The starting design is a 71-residue minibinder that sets two strands, a loop and its second helix against a bacterial STAS/SEC14 domain-containing protein.

Target sequence: MTLQAHGHFKMQRQGQVLICQPSGPFNLMGAMAYESAFSQQFAQLRDAPWGIVEVATEFEAAGPEVLARFRRQFGWCAANGCAFLAVVLAGSFKQYLADQIFHDLPFQEVRYFGQTDEALHWLKQQLAAKQA

Starting design: MPAPDLTDDERDRLERELARALARVRERGLASVEIGRDAFTLNVPGDDPITIPDAEQLVFYARSAAEFFAS

The predicted pose of the binder on its target:
Amino acid sequence: MTLQAHGHFKMQRQGQVLICQPSGPFNLMGAMAYESAFSQQFAQLRDAPWGIVEVATEFEAAGPEVLARFRRQFGWCAANGCAFLAVVLAGSFKQYLADQIFHDLPFQEVRYFGQTDEALHWLKQQLAAKQA
Amino acid sequence: MPAPDLTDDERDRLERELARALARVRERGLASVEIGRDAFTLNVPGDDPITIPDAEQLVFYARSAAEFFAS
Repeated sequence: MTLQAHGHFKMQRQGQVLICQPSGPFNLMGAMAYESAFSQQFAQLRDAPWGIVEVATEFEAAGPEVLARFRRQFGWCAANGCAFLAVVLAGSFKQYLADQIFHDLPFQEVRYFGQTDEALHWLKQQLAAKQA
Repeated sequence: MPAPDLTDDERDRLERELARALARVRERGLASVEIGRDAFTLNVPGDDPITIPDAEQLVFYARSAAEFFAS
């Protein structure tokens, strides 16, 4: 049986900031591909504190099992030197859904933003202050 | 897009759960669902629409909306 991944993403690193842009609905194969991309980037991030900008403005939906897998992945990031998470999305219901993934994970701080440039600016400031 | 493989009993259960979840949210005027050819769209005022690919996920999201508005 050939399974197709659902869910697309772009991922790029700017120094110790990982910018992640998931889009569309995700299945388990898509979540596994997303996890693999985090692992590939981690080699470049592991030697110092880092942060994630999660641009979730085009993320659509995922079932409960996929959301649980996302929670494990971000929990792993927080346990492995990812100090700050900036989540870009709009709307109180979408923030409520994101909280189901991110609540009580061991980040130093999680913050929500309406725009990517604000999230990126904040996260770079946090990382700079942590180095100071 | 083909419907998921569900038994008749599973489909009936999901349809009942969907109707219950939607009734709670729609009764309060807090959200709506658009049924398209290949997907559902959940609309919550103040949020961008959410495209949901199947009925099982829709039930989950409708329940989540009901919980959100109850909090």

All structures and effects on binding described here come from prediction, with none measured in a laboratory.

The binder's Leu42, Val44, Ile50, Ser64, Ala65 and Phe68 surround the target's Phe93, near the start of a helix whose backbone hydrogen-bonds to binder Asp47. Alongside, the binder's Thr51, Gln57 and Tyr61 meet a target loop running from Glu60 to Gly63. This design is the first reference, and a variant replaces the reference only by ranking better.

Trial 1 changes the binder's proline 49 to lysine, tyrosine 61 to isoleucine and glutamate 67 to methionine. The result is a large predicted loss. Tyr61 lies against the target's Ala61 and Leu97 and hydrogen-bonds to its Ala62 backbone, whereas the other two residues only graze the target. Isoleucine cannot make that bond, a plausible cause, but the variant has no reliable placement to inspect.

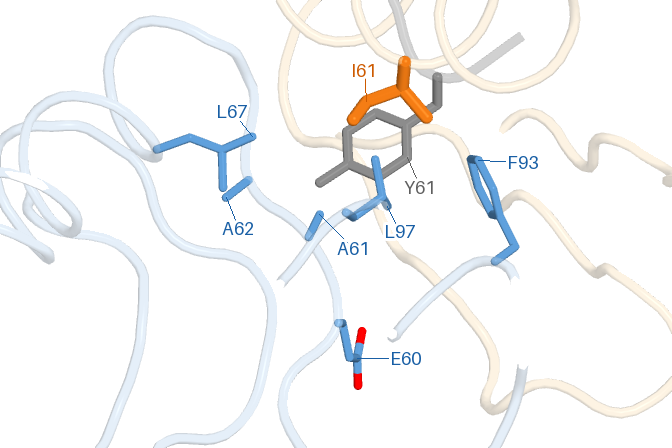
Tyrosine 61 to isoleucine near target Ala61, Ala62 and Leu97, with the old side chain gray, the new one orange and target residues blue. Dashes in these pictures mark polar contacts in a single prediction; only those that persist from model to model count as bonds in the text.

Trial 2 mutates threonine 51 to lysine and glutamine 57 to serine, and the ranking is essentially unchanged. Lys51 still touches the target's Glu60 but lacks threonine's hydrogen bonds, and Ser57 gives up most of glutamine's contact with target Ala62 and Gly63. These interactions appear dispensable, though the reference stays.

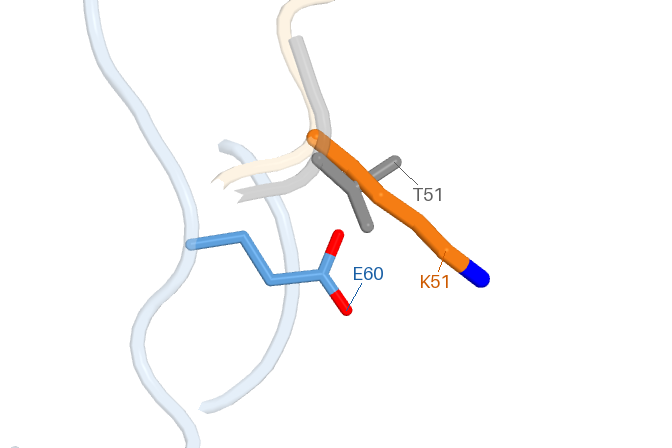
Threonine 51 to lysine beside target Glu60.

In trial 3, glycine 46 to leucine, aspartate 47 to glycine and proline 49 to valine together rank far worse. Asp47 hydrogen-bonds to the backbone of the target's Ser92, Phe93 and Lys94. A carboxylate suits such a site, because the first turn of a helix exposes unpaired amide groups. Glycine removes this cap, which may be why the variant cannot be placed with confidence, although its mutated neighbours could also distort the loop.

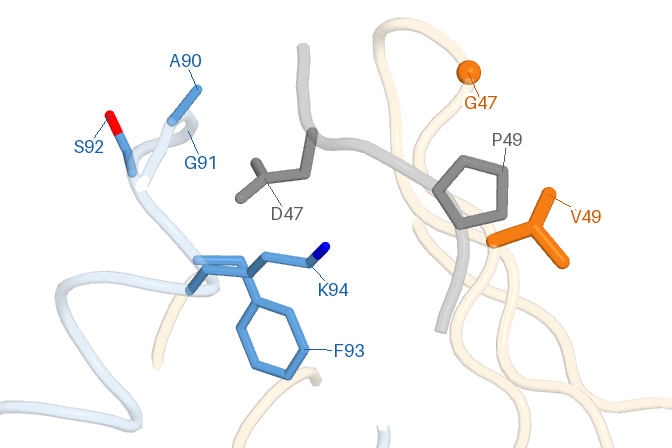
Aspartate 47 to glycine and proline 49 to valine, laid onto the reference pose near target Ser92, Phe93 and Lys94.

Trial 4 pairs proline 49 to alanine with phenylalanine 68 to serine and is expected to hurt badly. The ring of Phe68 rests on the target's Ser92, Phe93 and Tyr96, a largely aromatic patch that serine is too small and polar to cover. No dependable pose emerges, however, and since Pro49 is replaced in every large loss so far, its rigidity may matter too.

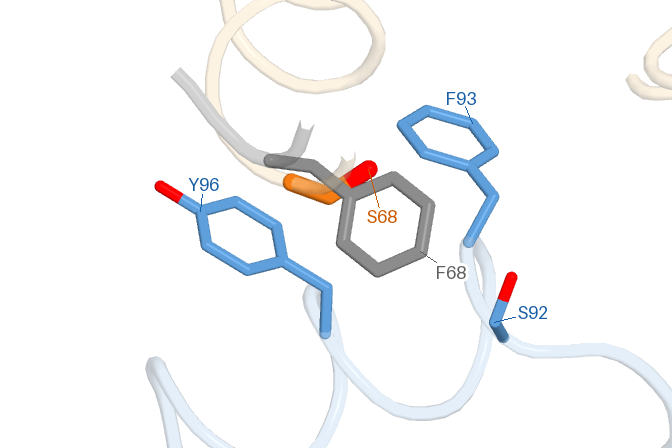
Phenylalanine 68 to serine beside target Ser92, Phe93 and Tyr96.

Trial 5 combines isoleucine 50 to tyrosine, tyrosine 61 to isoleucine and phenylalanine 68 to methionine. It underperforms in silico. Ile50 fits against the target's Phe93 and Lys94, where tyrosine may be too bulky, while the other mutations each remove a ring from the interface. The new arrangement is uncertain, so these explanations cannot be separated.

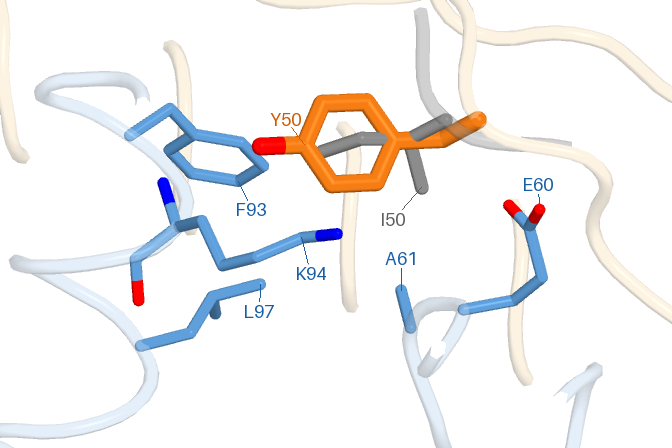
Isoleucine 50 to tyrosine among target Glu60, Ala61, Phe93 and Lys94.

With glycine 46 to tyrosine and threonine 51 to histidine, trial 6 ranks worse. In the reference, Gly46 brushes the target's Gly91 and Thr51 bonds to its Glu60; the variant's contacts are unresolved. Trial 2 tolerates losing the threonine, so the trouble may be histidine in particular, or a loop that needs glycine's flexibility.

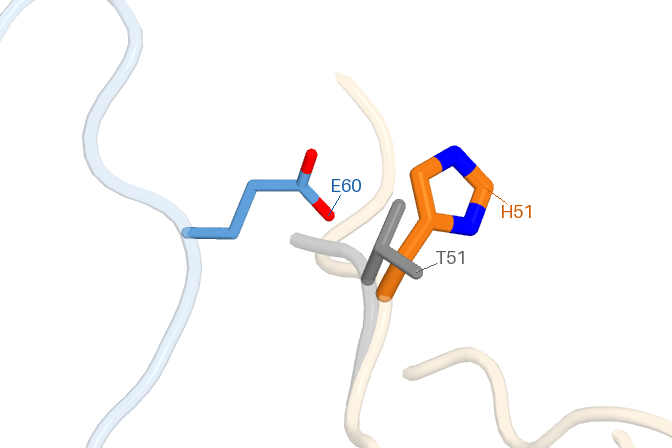
Threonine 51 to histidine next to target Glu60.

Trial 7 changes alanine 21 to glutamate and serine 64 to glutamine, for a predicted gain. Ser64 touches only the target's Phe93, whereas the longer glutamine also reaches its Leu97. Elsewhere, binder Met1 meets target His6, and binder Thr51 eases away from target Glu60. Position 21 makes no lasting contact in either form, so glutamine's reach is the likelier cause. Both mutations enter the reference.

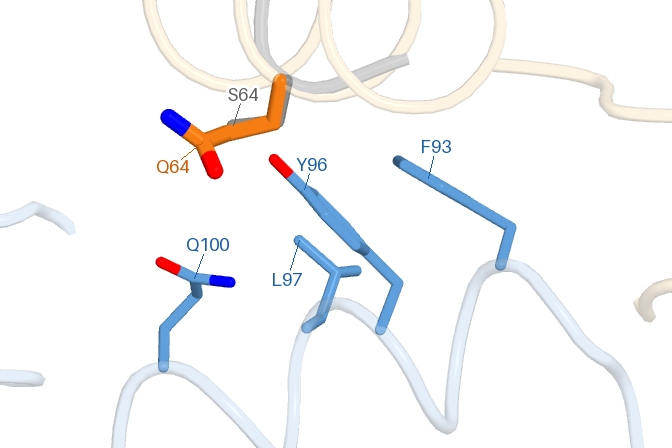
Serine 64 to glutamine facing target Phe93, Tyr96, Leu97 and Gln100.

Trial 8, proline 2 to tryptophan with aspartate 47 to serine, gives a predicted loss. Position 2 shifts from the target's Met1 to its His6, which the binder's own Met1 leaves. Ser47 only skims target Lys94, without the capping bonds, and binder Gln64 loses target Phe93. Serine, though polar, is probably too short to stand in for the charged aspartate.

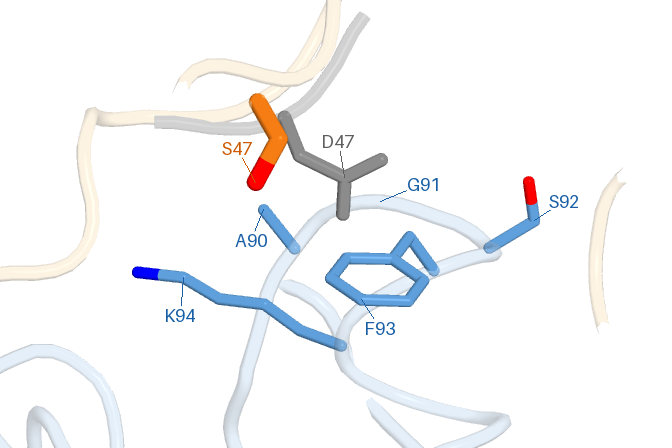
Aspartate 47 to serine near target Gly91 through Lys94.

Trial 9 converts glutamine 57 to aspartate and leucine 58 to alanine, and it outperforms the reference in silico. Asp57 keeps contact with the target's Gly63 but not its Ala62, and position 58 has no persistent contact before or after. Binder Ile50 and Ile52 now reach target Ala61, and binder Thr51 returns to target Glu60, although the contact with target His6 lapses. Smaller side chains may let the binder's strand settle against the target loop. Both mutations are kept.

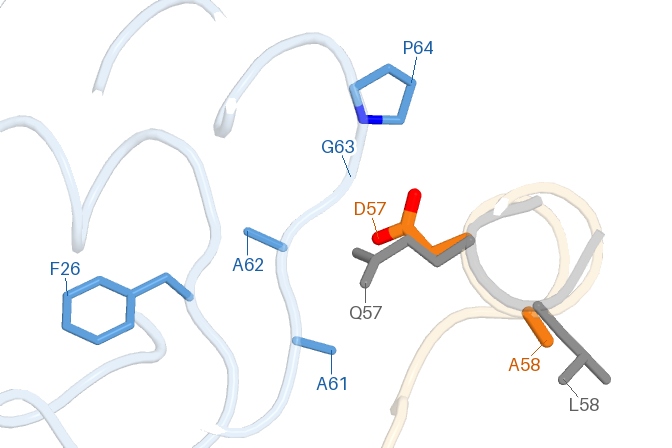
Glutamine 57 to aspartate and leucine 58 to alanine beside target Ala61 through Pro64.

In trial 10, isoleucine 50 to methionine and alanine 70 to serine are together expected to hurt. Met50 retains the target's Ala61, Phe93 and Lys94 and adds its Leu97, but neither it nor binder Thr51 now lies snugly against target Glu60. Position 70 stays out of steady contact, suggesting that branched isoleucine fits here better than flexible methionine.

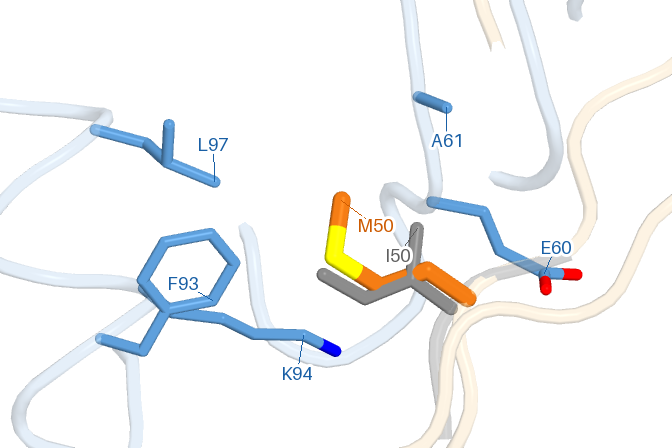
Isoleucine 50 to methionine among target Glu60, Ala61, Phe93 and Leu97.

Trial 11 introduces threonine 7 to aspartate and tyrosine 61 to methionine. The variant ranks worse. Met61 finds hydrophobic partners in the target's Phe93 and Leu97 but gives up its Ala61 and the hydrogen bond to its Ala62. As position 7 has no regular partner on the target, tyrosine's link to that loop is probably what is missed.

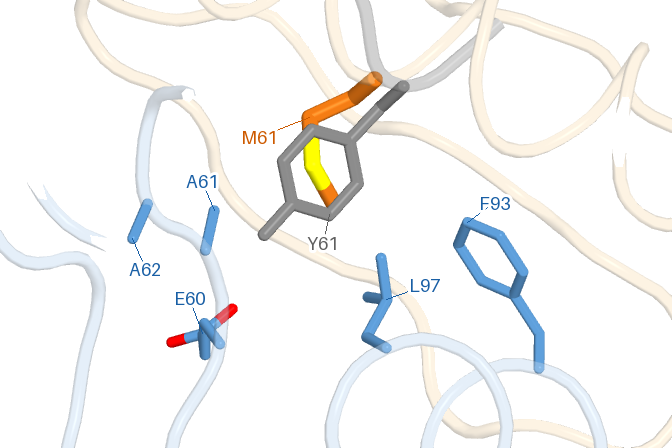
Tyrosine 61 to methionine near target Ala61, Ala62, Phe93 and Leu97.

Trial 12 brings together proline 2 to leucine, proline 45 to valine and alanine 65 to valine, a combination expected to help. Leu2 makes a glancing contact with the target's His6, while position 45 remains unengaged. Val65 meets target Phe93, as alanine does, but offers more nonpolar surface, and binder Tyr61 now touches that ring too. Tighter enclosure of the ring is a reasonable inference, though no mutation is tested alone. All three are carried forward.

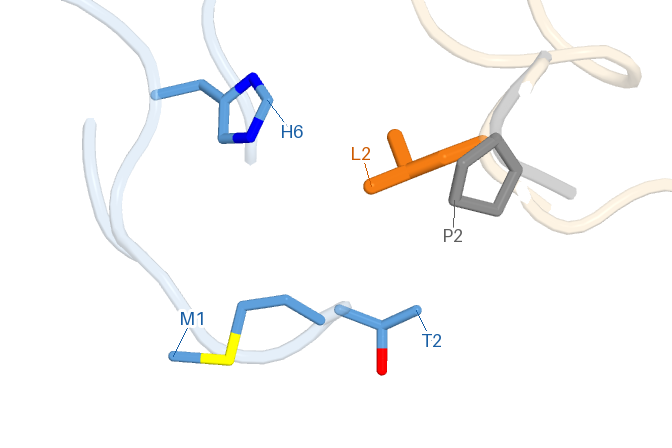
Proline 2 to leucine near target Met1, Thr2 and His6.

Trial 13 changes leucine 2 to isoleucine, aspartate 5 to isoleucine and aspartate 47 to leucine. A large predicted loss follows. Neither new isoleucine holds on to the target. Leu47 still touches the target's Phe93 and Lys94, but its side chain cannot accept hydrogen bonds, and the binder's Ile50, Thr51 and Ile52 all shed contacts. Filling the space at position 47 seems no substitute for capping the helix.

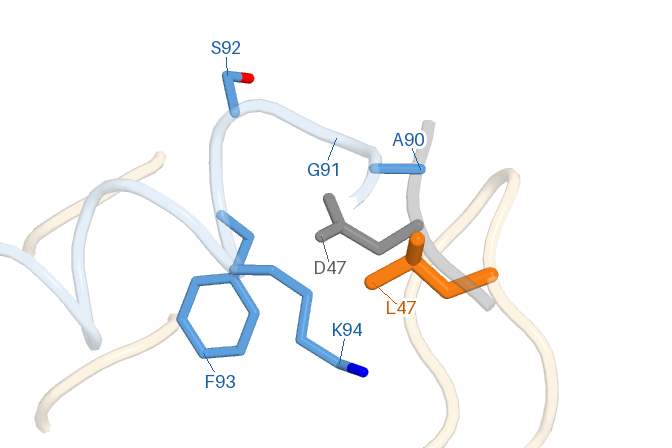
Aspartate 47 to leucine beside target Ser92, Phe93 and Lys94.

With aspartate 48 to glutamine and valine 65 to phenylalanine, trial 14 ranks far worse. Position 48 stays at the fringe of the interface, and Phe65 still meets the target's Phe93. However, binder Asp47 loses that ring and its bond to target Lys94, while binder Ile52 leaves target Ala61. The larger side chain at 65 may wedge the surfaces apart.

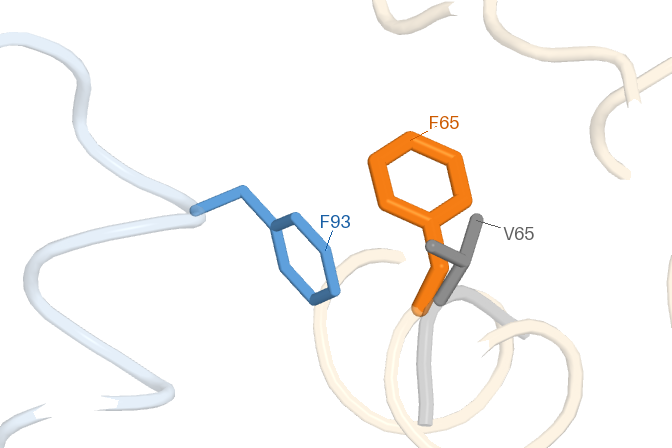
Valine 65 to phenylalanine facing target Phe93.

Trial 15 mutates leucine 2 to serine, aspartate 57 to asparagine and tyrosine 61 to alanine, and it underperforms severely in silico. Ser2 drops a faint contact with the target's His6. Asn57 removes a negative charge near target Glu65, but also loses aspartate's hydrogen bond to the backbone of target Gly63. Alanine at 61 scarcely reaches target Phe93 and forfeits all of tyrosine's other interactions, making it the leading suspect.

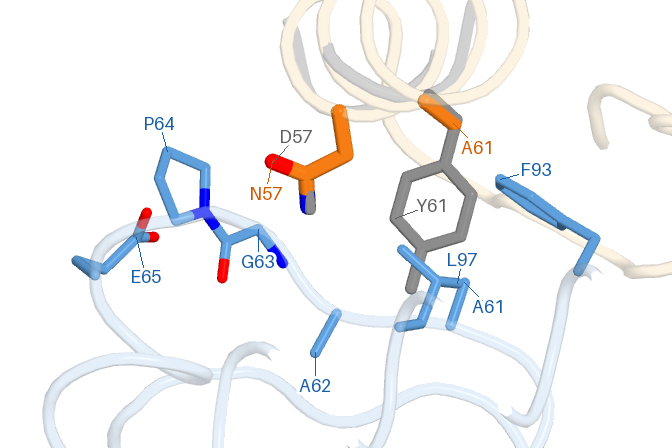
Tyrosine 61 to alanine and aspartate 57 to asparagine near target Ala62, Gly63, Glu65 and Phe93.

Trial 16 joins isoleucine 50 to arginine with glutamine 64 to methionine, at a heavy predicted loss. Arg50 bonds to the backbone of the target's Glu60 but abandons its Ala61, Phe93 and Lys94. Met64 preserves glutamine's nonpolar contacts without the hydrogen bond to target Gln100 seen in the current reference. Binder Asp47 also loses part of its cap. A long, charged residue probably fits poorly at 50, though the missing bond at 64 may contribute.

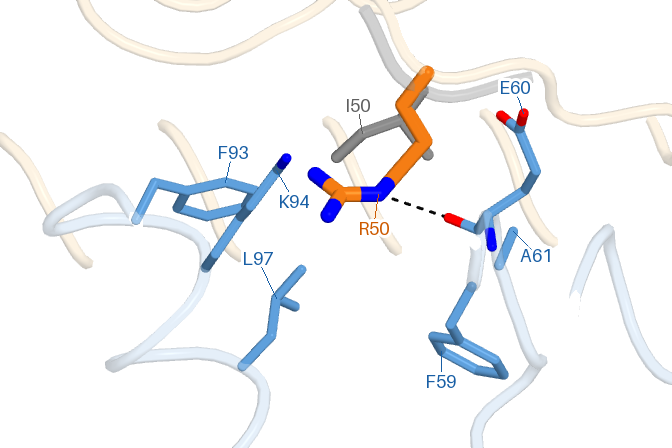
Isoleucine 50 to arginine among target Glu60, Ala61, Phe93 and Lys94.

In trial 17, aspartate 5 to threonine, aspartate 47 to proline and isoleucine 50 to arginine are expected to hurt greatly. Asp5 has no stable target contact, but proline removes the capping carboxylate and arginine replaces a hydrophobic neighbour of the target's Phe93. The outcome agrees with earlier changes at 47 and 50, although there is no trustworthy pose to confirm the reason.

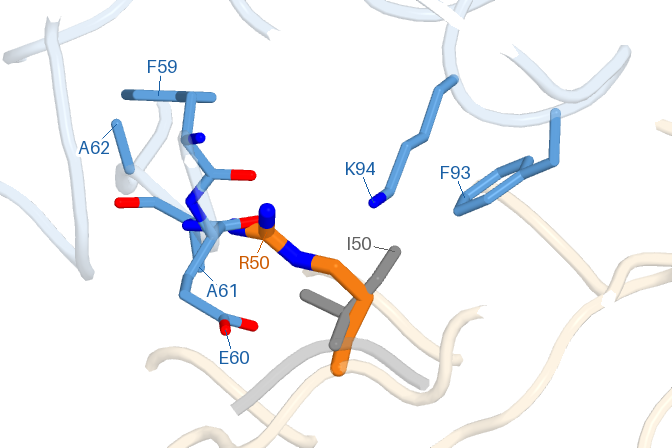
Isoleucine 50 to arginine, overlaid on the reference pose near target Glu60, Ala61, Phe93 and Lys94.

Trial 18 changes leucine 2 to histidine and valine 44 to isoleucine, and ranks worse. His2 grazes the target's His6 much as leucine does. Ile44 keeps valine's contact with target Phe93, but binder Leu42 loses its own. The extra carbon may crowd that neighbour out, though the contacts offer only a weak explanation.

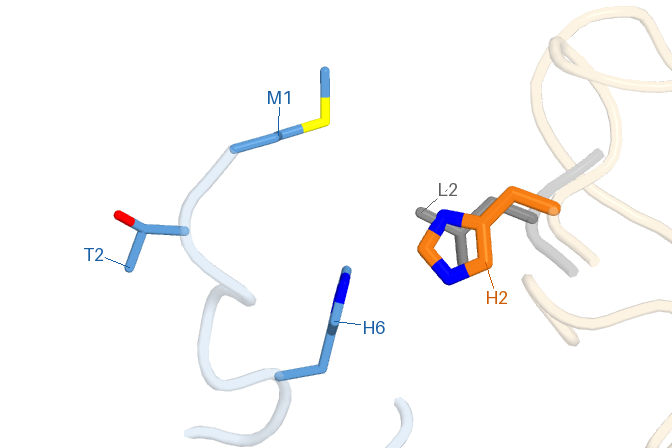
Leucine 2 to histidine near target Met1, Thr2 and His6.

The best design overall is the reference from trial 12, which ranks far better than the start and has a confidently predicted interface. Its new residues are Leu2, Glu21, Val45, Asp57, Ala58, Gln64 and Val65.

Final design: MLAPDLTDDERDRLERELARELARVRERGLASVEIGRDAFTLNVVGDDPITIPDAEDAVFYARQVAEFFAS

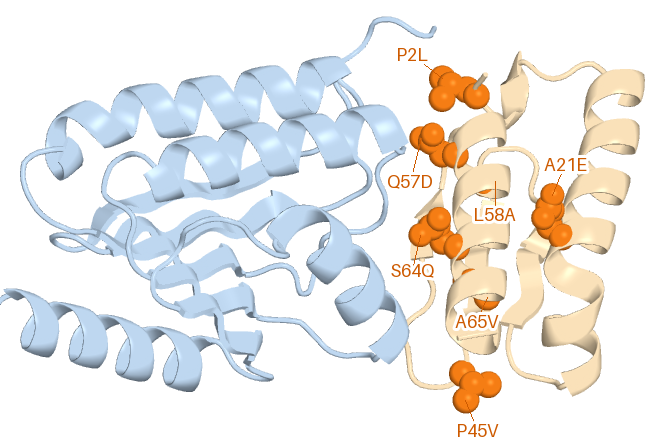
The final complex, with the target pale blue, the binder pale orange and side chains that differ from the start as orange spheres.

Against this target, the predictions favor a fitted hydrophobic pocket around its Phe93, built from the binder's Leu42, Val44, Ile50, Tyr61, Val65 and Phe68. They also favor polar groups that meet the target's backbone: aspartate at binder position 47 to cap the helix, and tyrosine at 61 to bond to target Ala62. Glutamine at binder position 64, reaching the target's Leu97 and Gln100, and compact residues at binder positions 57 and 58 appear useful, although each arrives with another mutation. The changes to avoid, on these predictions, are removing the binder's carboxylate at 47 or its rings at 61 and 68, putting a long or charged side chain at 50, and overfilling the pocket at 44 or 65.